Biochemist: The target is a bacterial IS200/IS605 family transposase: MPEDNIHCARGVSSLKAHLVLVPNYRRKVLTRKMLIRLESIFSTLMSKWEGSLVEFNGETDHVHLLIQYNPQTQLSKLINNLKTVSSRYLRKEFSDQINKDYSKKVFWTGGYFIASCGGVSVEQLKKYIQKS

The starting binder is a nanobody, numbered sequentially rather than by an antibody scheme: EVQLVESGGGVVQPGGSLRLSCAASGFTFSDYSMYWYRQAAGIERELIAAISQLGLTYYVDSVKGRFTISRDNSENTMYLQMNSLRAEDTGLYYCARDNIDLLTGTTLGSVASWGQGTLVTVSS

Backbone model:
């Protein structure tokens, strides 16, 4: 029952993508408090990009996002913004915990997994999530 | 214009239960994480529970297993179900909205992010 159509130019509704972000070295650094904050940060950023965060969950060593975004959005720029801003806030708000494992500024790995949710990709995405 | 109104506090015996409500207005409730804070006399306000927009929850150890935070986005209302209440749960309970836009947002939203609170007294 998703009813959330994002208005963009000329009535094109939205695109969806699944995004997985992993802390550098896949360390088990993400706490429950951090996950609450990450969801808020990602939701706010998605809204600023005229999209939405549809699903969010995480474990100690990764987060999964389902994002709905404007077709005009350059997805690589959006993802870079999500990573950069979330890293900044986590380091500021949880500095004692983050600094234990990350003396340098790189929190997220350079890579990420992303899959668009068009056509049959939803079923492929479910299999990928179950495998991880 | 952000308004948060807590209710449901009262006097209860140890082991009893109360359900607190936080009615929200002046913003799109579903877009924000929400928090419950508690303040005992002479002590700083402490975060006790949080709930995200998508339902992820957090509790401090002292209330975990006894308190349940929930939200109803259709009613713009957050709840705190408090079971197995203890004397040390006595205090003024505040709801608060997340504030992501503050550069120094280490505290609850700078102003008007919570109301007067609702008093919970646990006494024999």
């Amino acid at each position: 029952m998703p009813e959330d159509n994002i208005h963009c130019a000329r009535g094109v509704s939205s695109l969806k993508a699944h995004l997985v972000l992993v802390p550098n070295y896949r360390r088990k650094v993400l706490t429950r408090k951090m996950l609450i904050r990450l969801e808020s940060i990602f939701s706010t950023l998605m809204s600023k990009w005229e999209g939405s965060l549809v699903e969010f969950n995480g474990e100690t060593d990764h987060v999964h996002l389902l994002i709905q975004y404007n077709p005009q959005t350059q997805l690589s720029k959006l993802i870079n913004n999500l990573k950069t801003v979330s890293s900044r806030y986590l380091r500021k708000e949880f500095s004692d915990q983050i600094n234990k494992d990350y003396s340098k500024k790189v929190f997220w790995t350079g890579g990420y997994f992303i899959a668009s949710c068009g056509g049959v990709s939803v079923e492929q995405l479910k299999k990928y999530i179950q495998k991880s | 214009e952000v308004q948060l109104v807590e209710s449901g506090g009262g006097v209860v015996q140890p082991g009893g239960s109360l359900r607190l409500s936080c009615a929200a207005s002046g913003f799109t409730f579903s877009d924000y994480s929400m928090y419950w804070y508690r303040q005992a006399a002479g002590i700083e306000r402490e975060l006790i529970a949080a709930i995200s927009q998508l339902g992820l929850t957090y509790y401090v150890d002292s209330v975990k297993g006894r308190f349940t935070i929930s939200r109803d986005n259709s009613e713009n209302t957050m709840y705190l179900q408090m079971n197995s209440l203890r004397a040390e749960d006595t205090g003024l309970y505040y709801c608060a909205r997340d504030n992501i836009d503050l550069l120094t947002g280490t505290t609850l939203g700078s102003v008007a992010s919570w109301g007067q609170g609702t008093l919970v007294t646990v006494s024999s």

Where do they meet?

Structural biologist: Mostly along a target helix. The binder's CDR2 covers target Arg32, Ile36 and Glu39 and reaches a neighbouring strand, while CDR1 and CDR3 meet the helix around target Ser40. All structures and binding effects here are computed, not measured.

Biochemist: What does Ile100Val do in the binder's CDR3?

Structural biologist: It ranks about the same, so the starting design remains our baseline. Isoleucine rests against target Ile41 and Thr44, while valine only grazes Thr44. Binder Leu108 gains contact with target Lys33, which may compensate.

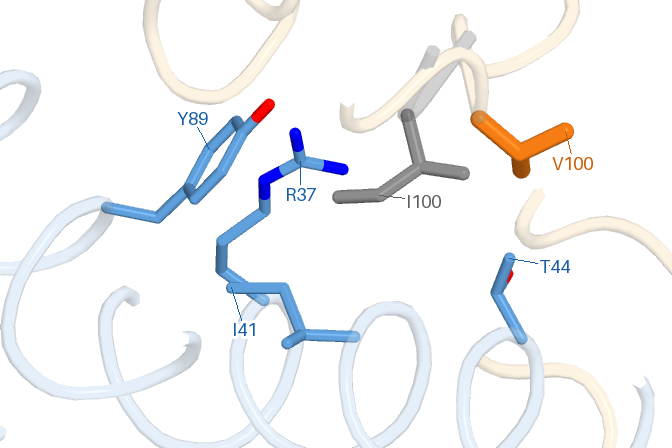
Ile100Val near target Arg37, Ile41, Thr44 and Tyr89, with the old side chain gray, the new one orange and target residues blue. Throughout, dashed lines are the polar contacts of just the one model drawn; some don't hold up in repeat predictions, and the text doesn't count them.

Biochemist: And Leu56Thr, in CDR2?

Structural biologist: Predicted binding is weaker. Leucine lies against target Arg32, Leu35 and Ile36, a patch that smaller, more polar threonine probably covers poorly. This candidate cannot be placed reliably, so its contacts are unknown.

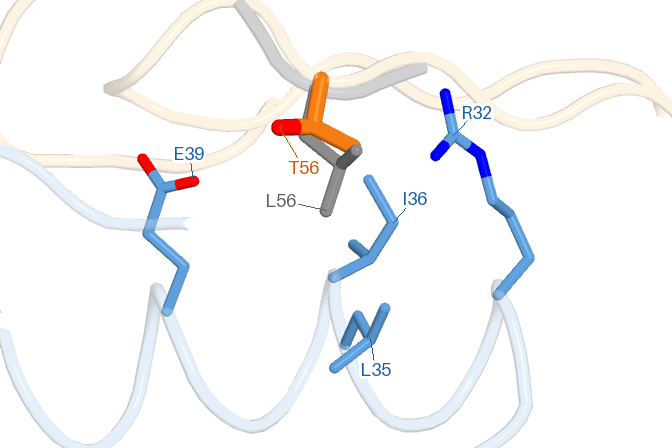
Leu56Thr overlaid on the earlier pose, with target Arg32, Leu35, Ile36 and Glu39.

Biochemist: What about Ser33Ala, in CDR1?

Structural biologist: The ranking hardly moves, and serine stays. Without the hydroxyl, a hydrogen bond to target Ser40 becomes a faint touch, and binder Gln53 loses its bond to target Ser43. New contacts elsewhere, with target Lys33, Ser40 and Glu93, may offset that.

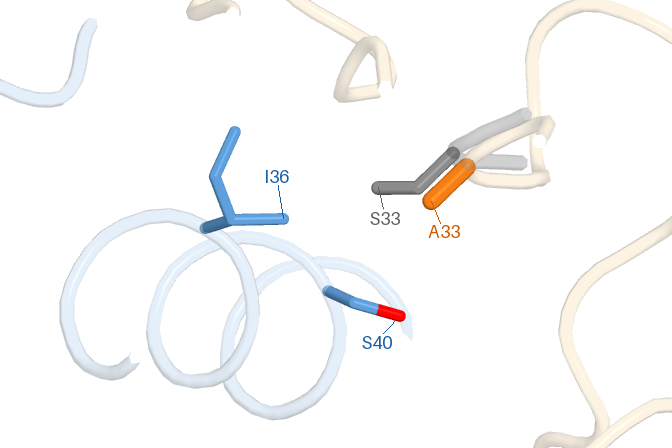
Ser33Ala beside target Ile36 and Ser40.

Biochemist: How does Asp101Gly fare in CDR3?

Structural biologist: It ranks far lower, with no dependable pose. The aspartate has no stable target contact, so contacts don't explain this. Glycine may make the loop too flexible.

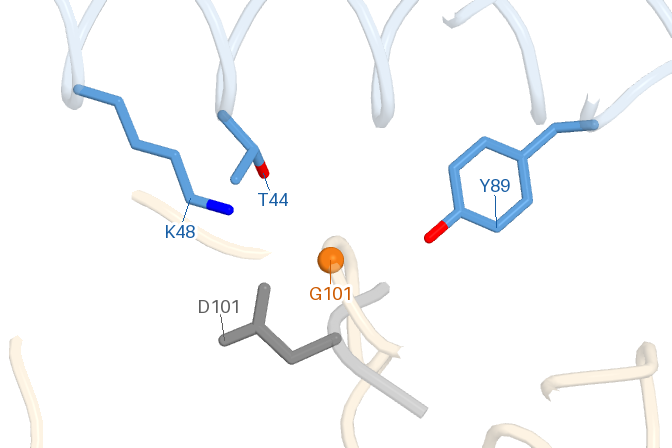
Asp101Gly with target Thr44, Lys48 and Tyr89.

Biochemist: Back in CDR2, what about Leu54Asp?

Structural biologist: It is expected to hurt badly. Leucine nestles among target Glu39, Leu53, Glu55 and Phe56, between helix and strand, and its backbone hydrogen-bonds to Glu39. The candidate's placement is uncertain, but aspartate would remove hydrophobic surface and put negative charge near those glutamates.

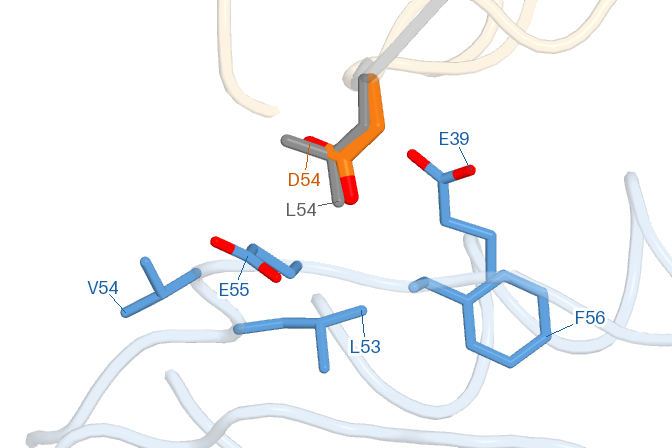
Leu54Asp overlaid on the earlier pose, with target Glu39, Leu53, Glu55 and Phe56.

Biochemist: And Leu54Ala?

Structural biologist: That also ranks far lower, again without a reliable pose. Alanine adds no charge, so the shared problem is probably the loss of leucine's nonpolar bulk.

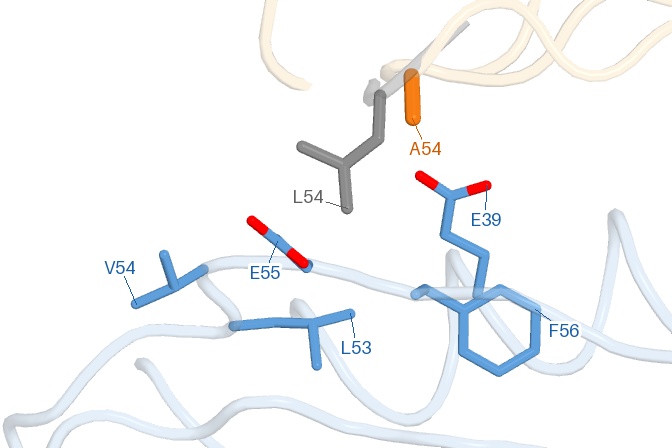
Leu54Ala with target Glu39, Leu53, Glu55 and Phe56.

Biochemist: What happens with Ile100Tyr?

Structural biologist: The modelled interaction gets weaker, and no clear pose emerges. Since valine is tolerated, the space beside target Ile41 and Thr44 may suit a compact aliphatic group better than a large ring.

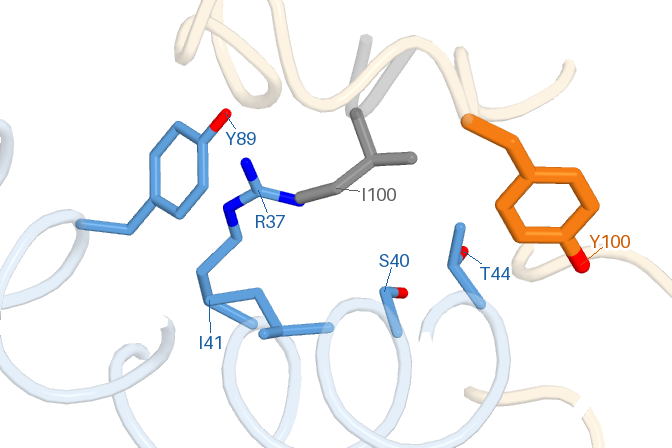
Ile100Tyr with target Arg37, Ser40, Ile41, Thr44 and Tyr89.

Biochemist: And Gln53Ser, in CDR2?

Structural biologist: Predicted binding is much weaker. Glutamine hydrogen-bonds to target Ser43, and through its backbone to target Glu39. Serine may be too short to reach Ser43, though there is no trustworthy pose to check.

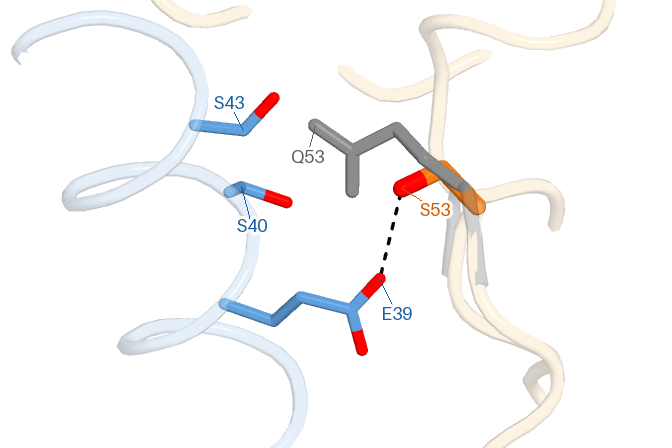
Gln53Ser with target Glu39, Ser40 and Ser43.

Biochemist: What does Leu103Glu do in CDR3?

Structural biologist: It ranks higher and becomes the baseline. Leucine has no lasting target contact, while glutamate just brushes target Lys92. Charge attraction may contribute, but the contact is too slight to call a salt bridge.

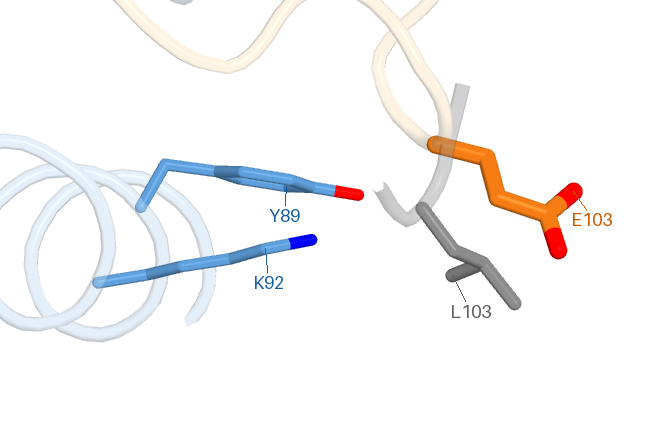
Leu103Glu near target Tyr89 and Lys92.

Biochemist: And next door, Leu102Ile?

Structural biologist: It ranks lower than the new baseline. Leucine sits against target Thr44 and Tyr89, with a backbone hydrogen bond to Tyr89. Isoleucine keeps Thr44 but trades Tyr89 for target Leu45 and Lys48, and binder Leu56 loses target Arg32. Branching nearer the backbone may shift how the loop sits.

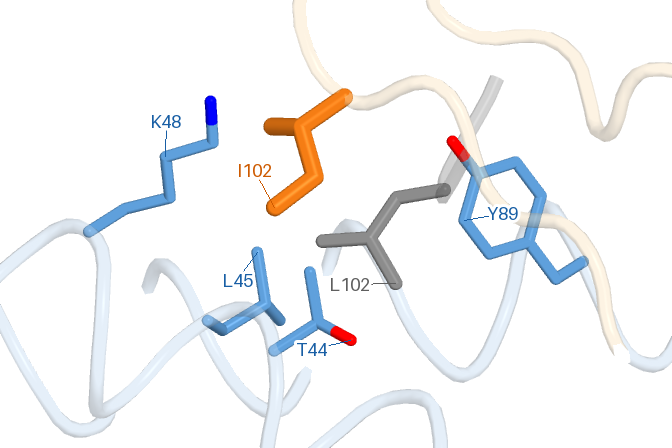
Leu102Ile with target Thr44, Leu45, Lys48 and Tyr89, the old binder overlaid on the new pose.

Biochemist: What about Leu102Trp?

Structural biologist: The modelled interaction gets far weaker. The candidate has no convincing placement, perhaps because the indole is too large for leucine's space between target Thr44 and Tyr89.

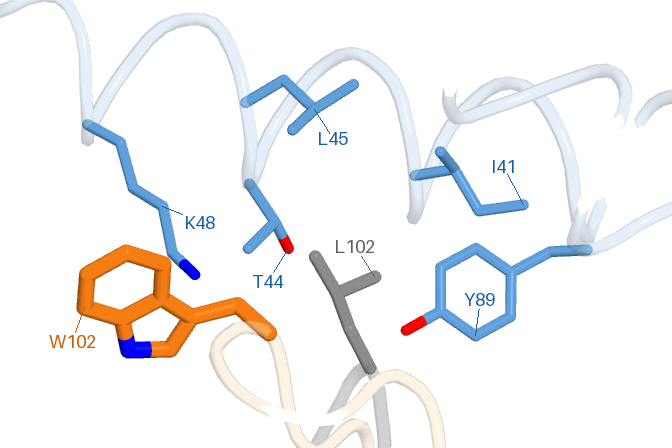
Leu102Trp overlaid on the earlier pose, with target Ile41, Thr44, Leu45, Lys48 and Tyr89.

Biochemist: How about Thr104Glu, also in CDR3?

Structural biologist: It is expected to help, and joins Leu103Glu in the baseline. Neither threonine nor glutamate touches the target consistently, so contacts offer no explanation. Longer-range attraction to the target's basic residues is one possibility.

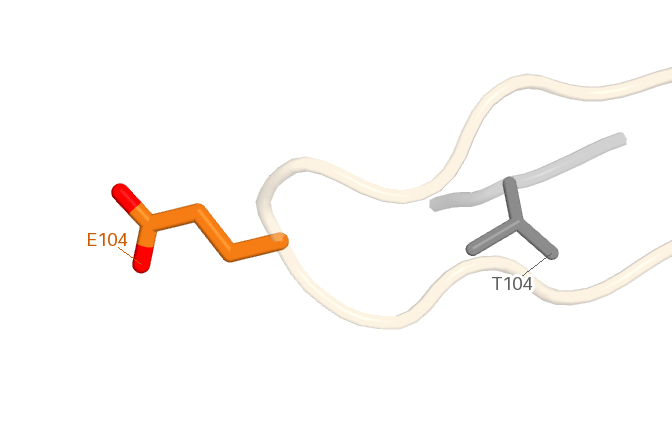
Thr104Glu, the old binder overlaid on the new pose, with no target residue close enough to draw.

Biochemist: And Asp98Gln, near the start of that loop?

Structural biologist: Predicted binding is weaker. Glutamine keeps the hydrogen bond to target Ser40 but, being neutral, loses the salt bridge to target Arg37. Binder Ile100 also loses contact with target Ser40 and Ile41. Gains further along the loop, with target Lys33, Arg37 and Glu93, apparently don't compensate.

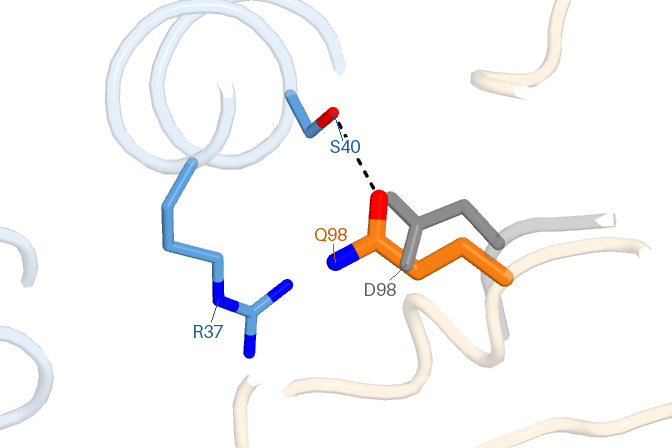
Asp98Gln beside target Arg37 and Ser40.

Biochemist: What does Ser33Val do?

Structural biologist: It ranks level with the baseline and isn't kept. Valine exchanges the hydrogen bond to target Ser40 for nonpolar contact with target Ile36. CDR2 loses some contacts with target Arg32, Glu39 and Ser43, while CDR3 gains others with target Lys33 and Glu93, seemingly an even trade.

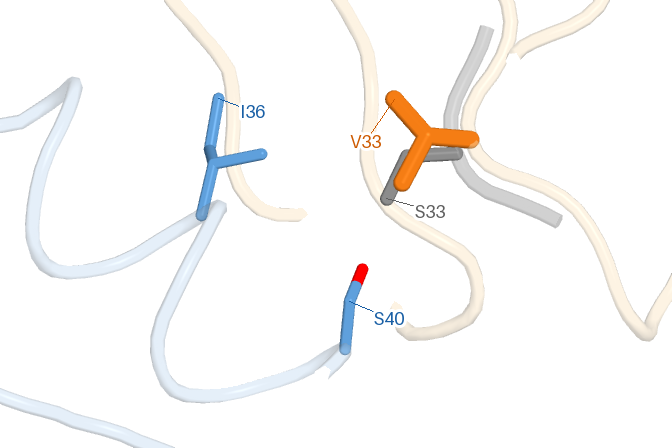
Ser33Val beside target Ile36 and Ser40.

Biochemist: And Leu102Glu?

Structural biologist: It ranks far lower. In this baseline, leucine lies among target Thr44, Leu45, Lys48 and Tyr89. The new pose is unresolved, but partly burying a carboxylate there probably costs more than the lysine could repay.

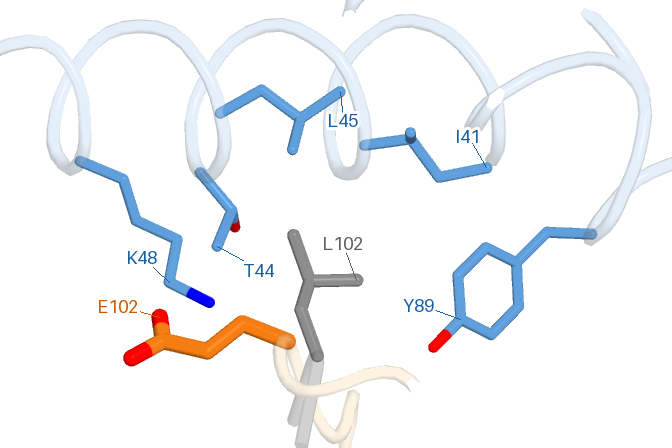
Leu102Glu overlaid on the earlier pose, with target Ile41, Thr44, Leu45, Lys48 and Tyr89.

Biochemist: How does Leu102Trp fare with binder Glu104 present?

Structural biologist: Again it is expected to hurt greatly, and no reliable pose appears. That fits the same crowding explanation.

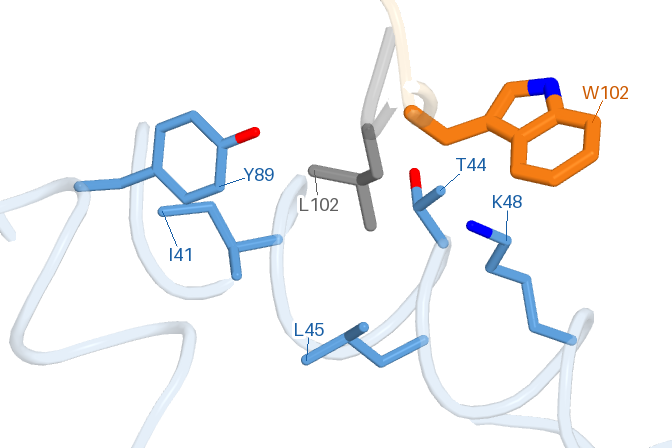
Leu102Trp laid onto the earlier pose, among target Ile41, Thr44, Leu45, Lys48 and Tyr89.

Biochemist: What about Leu108Phe, in CDR3?

Structural biologist: The modelled interaction gets stronger, and the swap is kept. Leucine touches target Glu93, whereas phenylalanine lies against target Lys33 and Ile36 and makes a backbone hydrogen bond to Glu93. Binder Thr107 now meets Glu93 too, and target Arg37 gains a backbone hydrogen bond with binder Thr106 while losing its salt bridge to binder Asp98. The broad ring may seat the loop better against the helix.

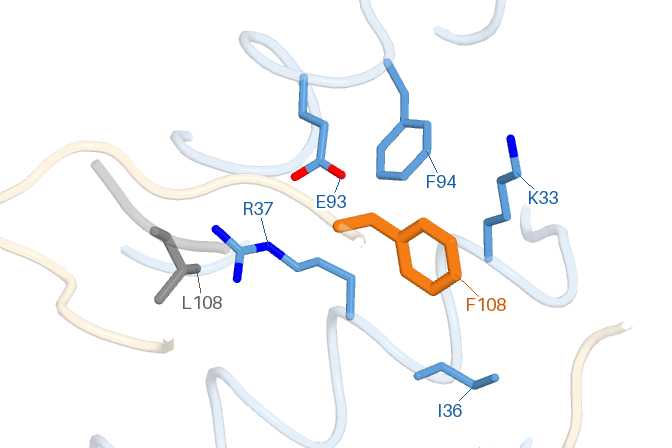
Leu108Phe with target Lys33, Ile36, Arg37, Glu93 and Phe94, the old binder overlaid on the new pose.

Biochemist: Which candidate ranks highest overall?

Structural biologist: The one carrying Leu103Glu, Thr104Glu and Leu108Phe: EVQLVESGGGVVQPGGSLRLSCAASGFTFSDYSMYWYRQAAGIERELIAAISQLGLTYYVDSVKGRFTISRDNSENTMYLQMNSLRAEDTGLYYCARDNIDLEEGTTFGSVASWGQGTLVTVSS

It ranks far above the start, with moderate confidence in its predicted interface.

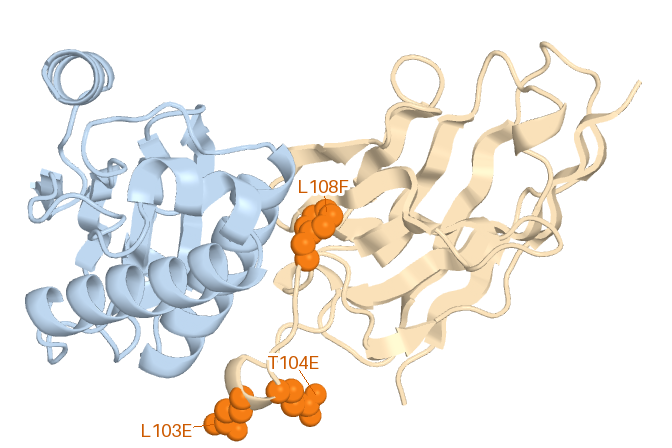
The final complex, target pale blue and binder pale orange, with the side chains from Leu103Glu, Thr104Glu and Leu108Phe as orange spheres.

Biochemist: So what does this target want from a binder?

Structural biologist: The predictions favor well-fitted hydrophobic side chains flanked by hydrogen bonds. On the binder, that means Leu54 between the target's helix and strand, Leu56 against target Leu35 and Ile36, Leu102 between target Thr44 and Tyr89, and an aromatic ring at 108 over target Lys33 and Ile36.

They also favor binder Gln53 within reach of target Ser43, and acidic residues at binder positions 98, 101, 103 and 104, although none of those acids has a steady contact in the final model. Binder position 33 accepts serine, alanine or valine, and 100 accepts isoleucine or valine. The predictions argue against shortening 53, 54 or 56, and against glutamine at 98, tyrosine at 100, glycine at 101, or a beta-branched, oversized or acidic side chain at 102.